# Side-chain swaps in a minibinder for a Cytophagales RNA polymerase alpha domain

The target is an RNA polymerase alpha subunit C-terminal domain-containing protein from Cytophagales.

Target sequence: MKKLPPGDPLILYIPVDELPIIEELSAFMRQMEFKNLKEMLEFSAPDLLKTKGFGYRCLQSLLSLLDDHGCIELLRERDNF

Starting binder: SREEIAEAIREFFYRNRHLPEEEADEAIERKFPSRARLEQVQFRIGRNLPDEEFEEFVDEFIENLLQ

Predicted starting complex, target first:
């Protein structure tokens, strides 16, 4: 029973102001009232790209951050499972 | 020149938009070897957008690369 899943990666709970991301992405997260990455990642990449204020630069910053922490797969590339 | 580079990158993305993912991933790895994983994921996301959004995605990629 020692293989209970660990909790989410800590990066998901870091407040917006402390994330090492570009200001455009920080502003987007504040505009959407996302407290952290966990809330934003409830949405797929296509969903985010359809939202005003989120474009290629934001996507690049988000992917870079997730890749640096070994969890790039947490951003869903498609709308459906 | 920068314009020639931009045109080459645009042609590259349009040429690879509809290829099987494995072929597109290999093309991206050859073109952007130092950042292949990130560029592969970004392109997979972008290529599945509707046509108008794909064109905008490519434009923004080029602008970011050449700024």
């Amino acid at each position: 029973m020692k293989k209970l899943p660990p909790g989410d990666p800590l990066i998901l709970y870091i407040p917006v102001d402390e994330l090492p991301i570009i200001e455009e992405l920080s502003a987007f997260m504040r505009q959407m009232e996302f407290k952290n990455l966990k809330e934003m990642l409830e949405f797929s990449a296509p969903d985010l790209l359809k939202t005003k204020g989120f474009g290629y630069r934001c996507l690049q910053s988000l992917l870079s951050l997730l890749d640096d922490h070994g969890c790039i797969e947490l951003l869903r590339e498609r709308d459906n499972f | 020149s920068r314009e020639e580079i931009a045109e080459a990158i645009r042609e590259f993305f349009y040429r690879n938009r509809h290829l099987p993912e494995e072929e597109a991933d290999e093309a991206i790895e050859r073109k952007f070897p130092s950042r292949a994983r990130l560029e592969q994921v970004q392109f997979r996301i972008g290529r599945n957008l509707p046509d108008e959004e794909f064109e905008e995605f490519v434009d923004e990629f080029i602008e970011n690369l050449l700024q």

Every structure and binding outcome described here is a computational prediction, not a measurement.

1. Suppose only variants that improve binding are worth keeping: does a binder with L38Y and F57M qualify? It doesn't; predicted binding goes down. In the parent sequence (the best design so far), L38 on helix 3 rests against the target's L63, S64 and D67, and F57 on helix 4 lies against the target's Y56. A bulky tyrosine may crowd the first site, or methionine may be a poorer partner for the ring. The variant has no reliable modelled pose to tell these apart, and it is dropped.

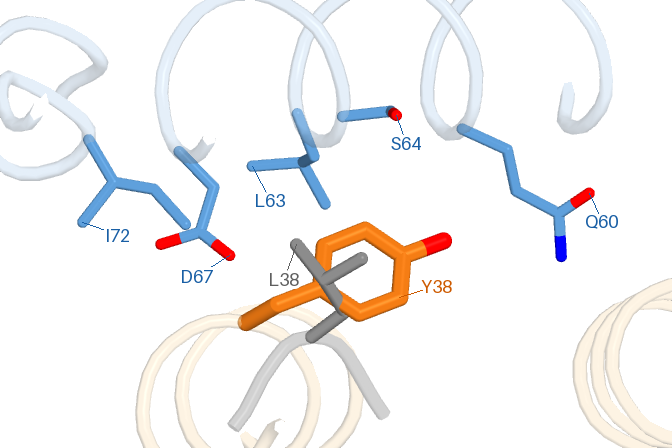
L38Y near the target's L63, S64 and D67, with the old side chain gray, the new one orange and target residues blue. The close-ups each come from a single predicted structure, whose polar contacts are dashed; some don't hold up in repeat predictions, and the text doesn't count them.

2. Are E21F and L49A together likely to harm binding? Yes, they are predicted to be harmful. The binder's E21, on helix 2, forms a salt bridge with the target's R78, and its loop residue L49 touches the target's own L49. Phenylalanine has no charge and alanine little reach, so either loss could matter. The model cannot place the variant with confidence, and the parent sequence stays.

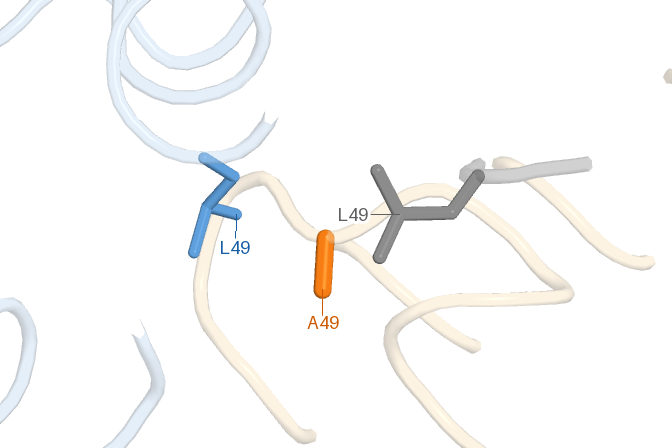
L49A, laid onto the parent's pose, beside the target's L49.

3. Is V41R with N48P harmful or helpful to the complex? Harmful, by the prediction. Both swaps lie in binder helix 3, where V41 sits against the target's L63 and E77 and N48 only grazes the target's R78. Proline lacks the backbone hydrogen that a helix relies on, so it may mask whatever arginine does. No clear pose emerges, and neither swap is kept.

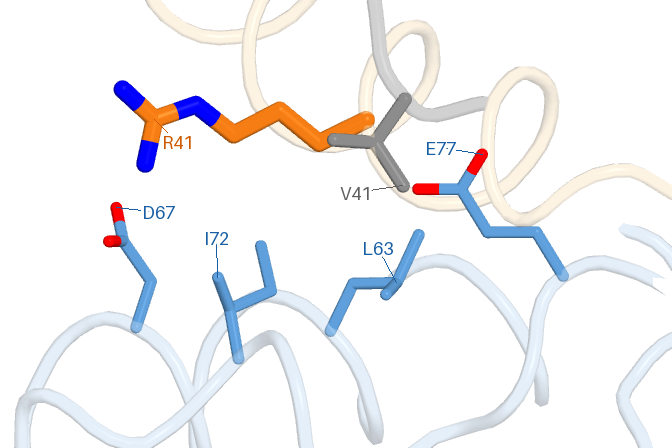
V41R, laid onto the parent's pose, among the target's L63, D67, I72 and E77.

4. True or false: with Q42V and I45K, the binder holds the target less well than the parent sequence does. True, it is expected to bind less well. On helix 3, Q42 hydrogen-bonds to the target's Y56 and leans on L63, while I45 nestles against the target's A45, L59 and E77. Valine cannot make that bond, and lysine brings a charge to a largely nonpolar spot. Either may explain the uncertain docking, and both are discarded.

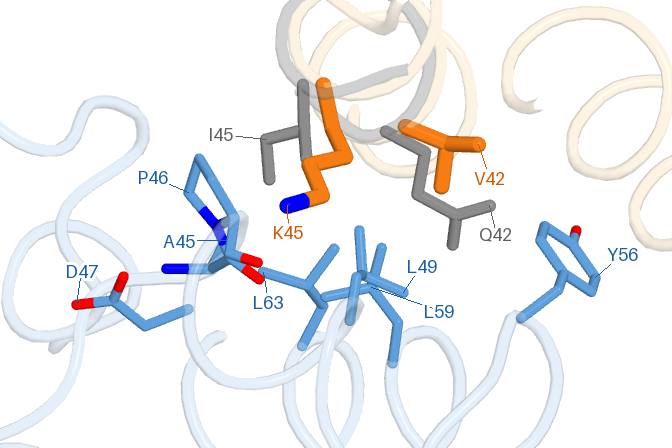
I45K and Q42V, laid onto the parent's pose, with the target's A45, Y56, L59 and L63.

5. Does L38Y with L49I improve or worsen binding? It worsens predicted binding, and no dependable pose is found. L38Y has now appeared in two weaker variants, which suggests that tyrosine fits poorly against the target's L63 and S64. However, isoleucine branches closer to the backbone than leucine and could also upset the loop's contact with the target's L49. The parent sequence stands.

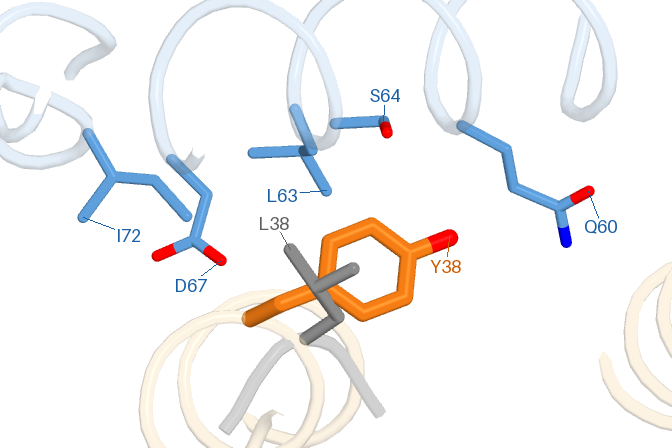
L38Y beside the target's Q60, L63, S64, D67 and I72.

6. True or false: V41W with F61Y strengthens binding. False; computed binding gets weaker. Tryptophan needs far more room than valine takes up by the target's L63 and E77. On binder helix 4, tyrosine adds a hydroxyl to a ring that lies against the target's Y56. Crowding is plausible, but the pose is too uncertain to show it, and the pair is set aside.

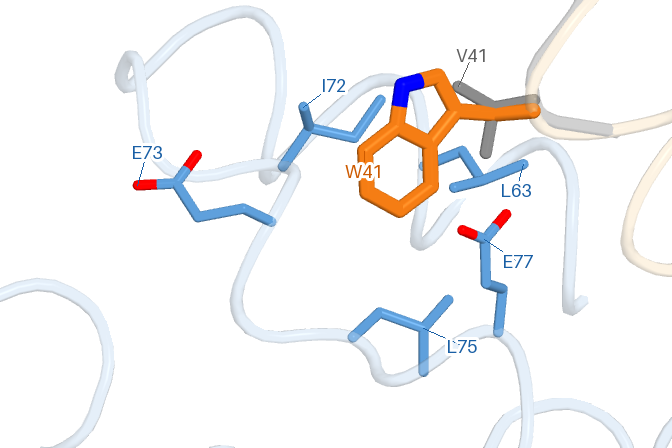
V41W with the target's L63, I72, L75 and E77.

7. If only gains in binding count, does V41L with I45A make the cut? It doesn't; modelled binding falls. The swaps sit one helical turn apart, and leucine adds a little bulk while alanine removes most of the side chain that meets the target's A45 and L59. Lost nonpolar contact is a reasonable guess, though there is no trustworthy pose to confirm it. Neither swap goes forward.

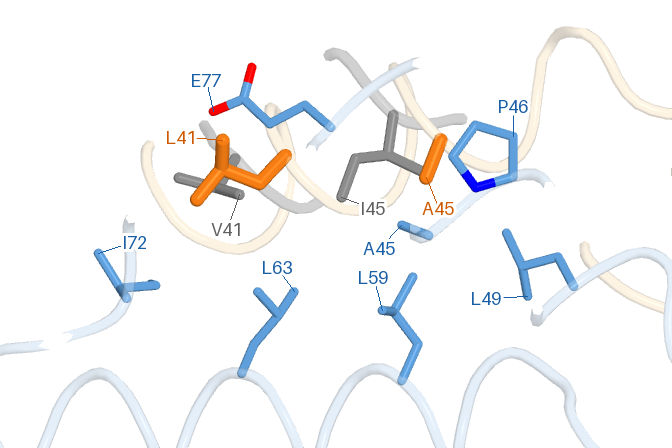
I45A and V41L facing the target's A45, L59, L63 and E77.

8. Are V41K and F61L likely to harm binding? No, they are predicted to be beneficial. The binder's K41 keeps valine's contact with the target's L63 and extends to I72. It also forms a salt bridge with E77 and hydrogen-bonds to the backbone of I72 and L75. A slim carbon chain with a positive tip seems well suited to this nonpolar site with an acidic edge.

   Meanwhile, the binder's L61 gives up the contact with the target's Y56, and the binder's E60 loses its bond to that residue's backbone. The new contacts point to lysine, although it is not tested alone. Both swaps enter the parent sequence.

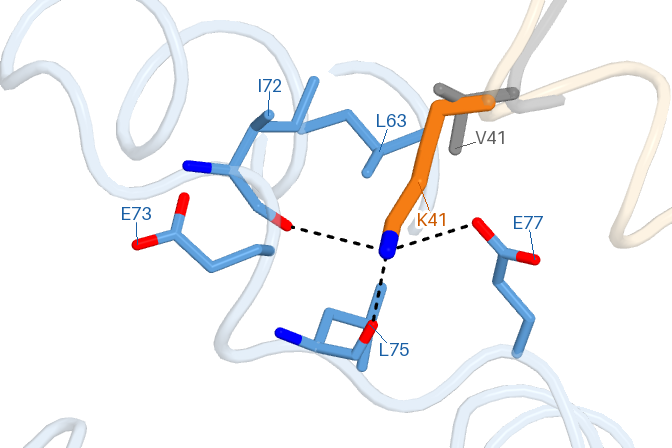
V41K with the target's L63, I72, L75 and E77.

9. Is K41Y with F57I harmful or helpful to the complex? Very harmful, according to the model, which settles on no pose. Tyrosine cannot replace K41's salt bridge to the target's E77, and isoleucine removes the remaining phenylalanine from beside the target's Y56. Both sites may suffer, and the parent sequence is retained.

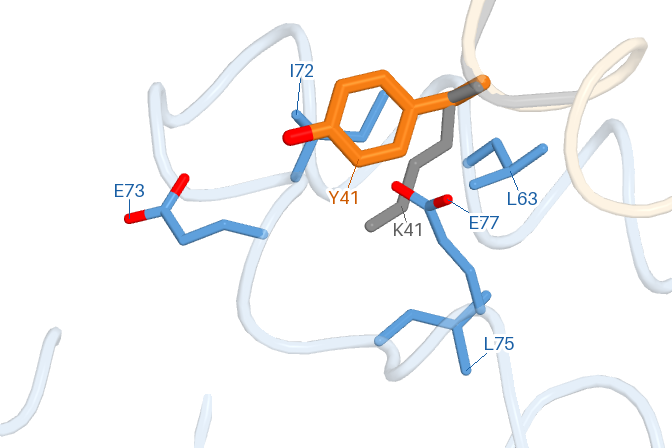
K41Y near the target's L63, I72, L75 and E77.

10. True or false: with E21D and K41Q, the binder falls behind the parent sequence. True, its predicted binding is far weaker and its placement is unclear. Aspartate keeps E21's charge but has less reach toward the target's R78. Glutamine can donate hydrogen bonds but lacks K41's charge for the target's E77. The loss of that charge is a likely cause, though the pairing leaves it unproven. Both swaps are dropped.

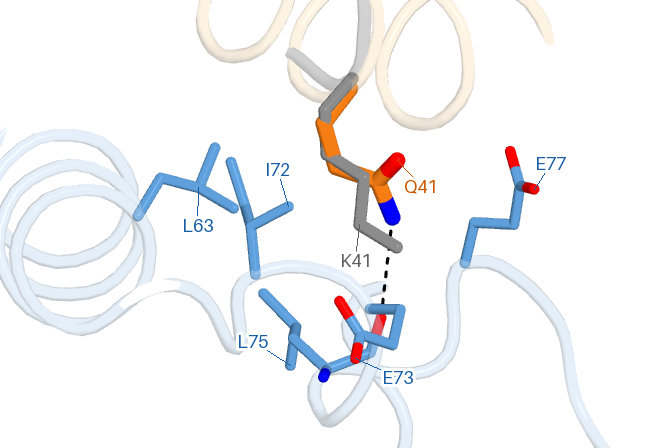
K41Q among the target's L63, I72, L75 and E77.

11. Does E21H with E63L improve or worsen binding? Neither; the prediction looks neutral. Histidine gives up E21's salt bridge with the target's R78, but also removes a negative charge from near the target's E77, so the effects may cancel. Binder position 63, on helix 4, makes no lasting contact before or after. The bridge to R78 appears dispensable here, but with no gain the parent sequence stays.

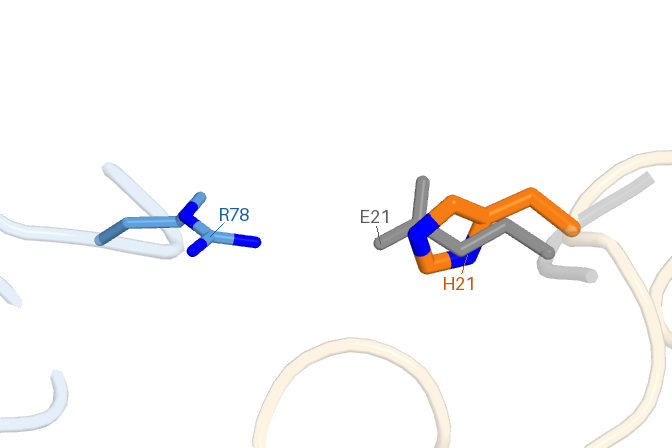
E21H beside the target's R78.

12. True or false: R37A strengthens binding. True, predicted binding improves, and this lone swap can take the credit. R37 on binder helix 3 forms a salt bridge with the target's D67, whereas alanine only brushes D67 and I72. The contacts do not explain the gain, though they show that a modelled salt bridge is not always worth keeping. R37A joins the parent sequence.

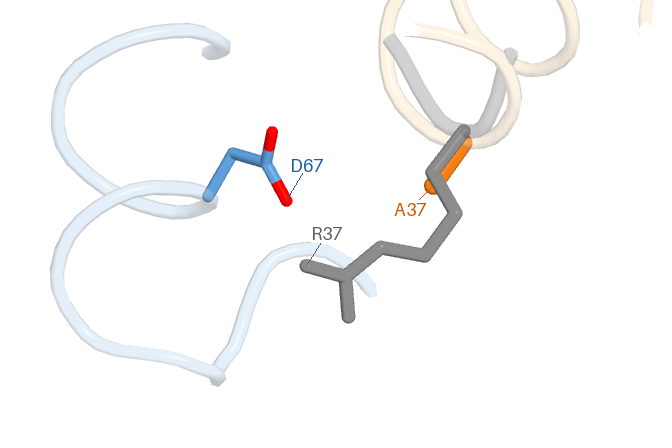
R37A next to the target's D67.

13. With room only for stronger binders, does Q42T with N64R earn a place? It does; computed binding goes up. The binder's Q42, by now resting on the target's Q60 and L63, becomes a threonine that scarcely reaches L63. On helix 4, R64 keeps asparagine's contact with the target's Q60 and adds a hydrogen bond to it. The binder's loop residue R35 also gains a salt bridge to the target's D67 and a bond to the backbone of S64. These polar links may account for the gain, and both swaps are carried forward.

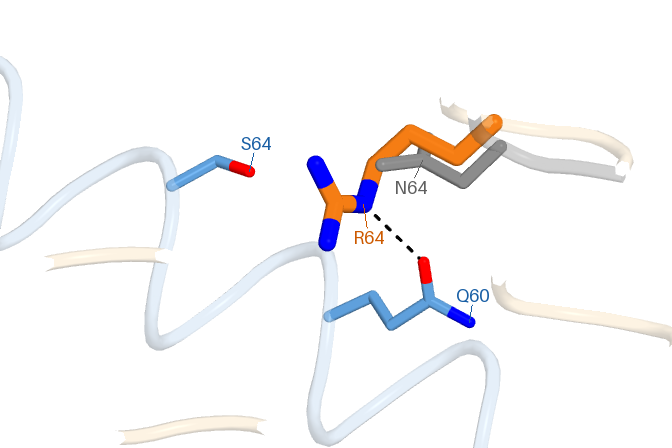
N64R with the target's Q60 and S64.

14. Are E21L and R44K likely to harm binding? Yes, and the predicted harm is large. Leucine loses E21's bridge to the target's R78. On binder helix 3, K44 still touches the target's E77 but no longer makes arginine's salt bridge, and R35 loses its links to the target's S64, D67 and D68. Since step 11 tolerates losing the R78 bridge, suspicion falls on R44K, whose shorter side chain offers fewer bonding groups. Neither swap is kept.

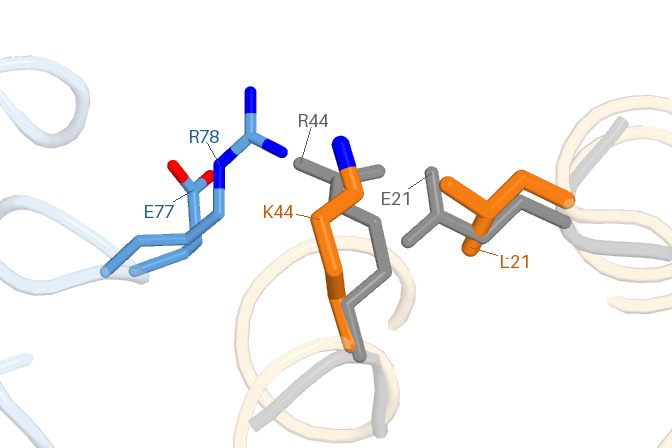
R44K and E21L with the target's E77 and R78.

15. Is S34A with G46Y harmful or helpful to the complex? Helpful, in the prediction. Binder loop position 34 stays clear of the target either way. On helix 3, glycine makes no steady contact, but Y46 lays its ring against the target's L49, Y56 and L59. The binder's T42 gains a hydrogen bond to the target's Q60, and R64 gains one to Y56, while the binder's L38 and L49 shed some contact. Covering the nonpolar patch probably drives the gain, although G46Y is not tested alone. Both swaps pass into the parent sequence.

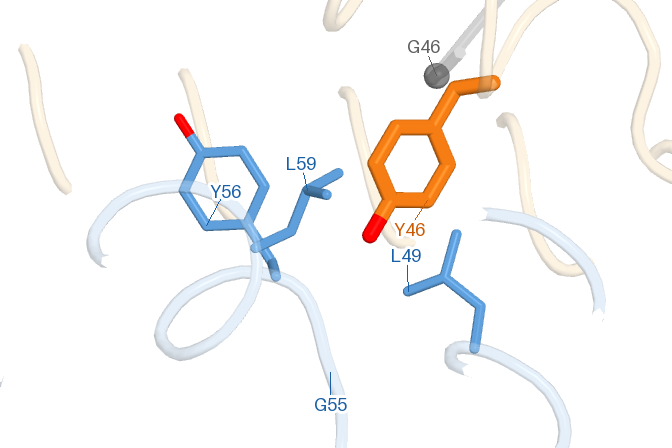
G46Y with the target's L49, G55, Y56 and L59.

16. True or false: with Y46T and R64F, the binder no longer matches the parent sequence. True, it is expected to bind far less well. Threonine is too small to cover the target's L49 and Y56, and only skims L59. Phenylalanine cannot make R64's hydrogen bond to the target's Y56 and hardly meets it. The binder's R35 also lets go of the target's D67 and S64 backbone. Both swaps thin the contact around Y56, so they may share the blame, and both are rejected.

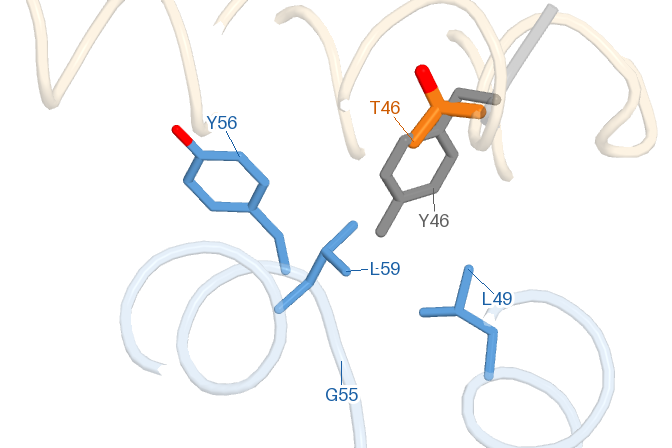
Y46T facing the target's L49, G55, Y56 and L59.

17. Does K41W with I45K improve or worsen binding? It worsens predicted binding sharply, leaving no credible pose. Tryptophan removes the charged tip that reaches the target's E77 and the backbone of I72 and L75, while the new lysine lands by the target's nonpolar A45 and L59. Moving the charge one turn along the helix plausibly mismatches both sites. The parent sequence is unchanged.

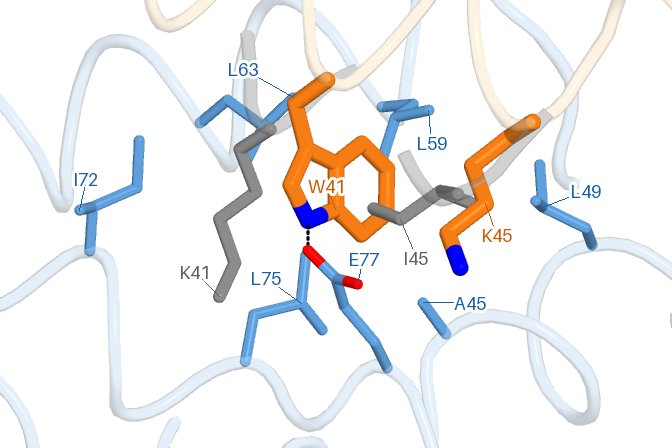
K41W and I45K with the target's A45, L59, L63, I72, L75 and E77.

The best design overall comes from step 15 and carries S34A, R37A, V41K, Q42T, G46Y, F61L and N64R. It is predicted to bind far better than the starting binder, with a confidently modelled interface.

Final binder: SREEIAEAIREFFYRNRHLPEEEADEAIERKFPARAALEQKTFRIYRNLPDEEFEEFVDELIERLLQ

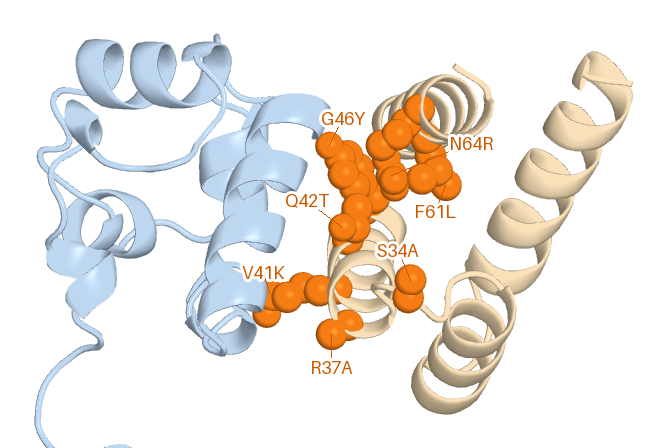
The whole final complex, with the target pale blue, the binder pale orange and side chains that differ from the start shown as orange spheres.

The predictions favor a binder whose helix 3 covers the target's nonpolar surface and supplies positive charge at its acidic edge. They favor lysine at binder position 41, lying along the target's L63 and I72 and bonding to E77 and the nearby backbone, with arginine at 44 as another partner for E77. The nonpolar contact comes from leucine at 38 against the target's L63, isoleucine at 45 against A45 and L59, and a large ring such as tyrosine at 46 against L49, Y56 and L59.

Around this core, the favored design sets F57, E60 and R64 against the target's Y56, with R64 donating a hydrogen bond. Its T42 bonds to the target's Q60, and its R35 reaches S64, D67 and D68. Alanine is preferred to arginine at binder position 37, while the bridge from E21 to the target's R78 seems optional.

The predictions argue against aromatic or uncharged replacements for K41, lysine at 44, lysine or alanine at 45, tyrosine at 38, proline in helix 3, and stripping away the contacts at 46 and 64. Apart from R37A, every swap is made in a pair, so these preferences for individual positions remain inferences.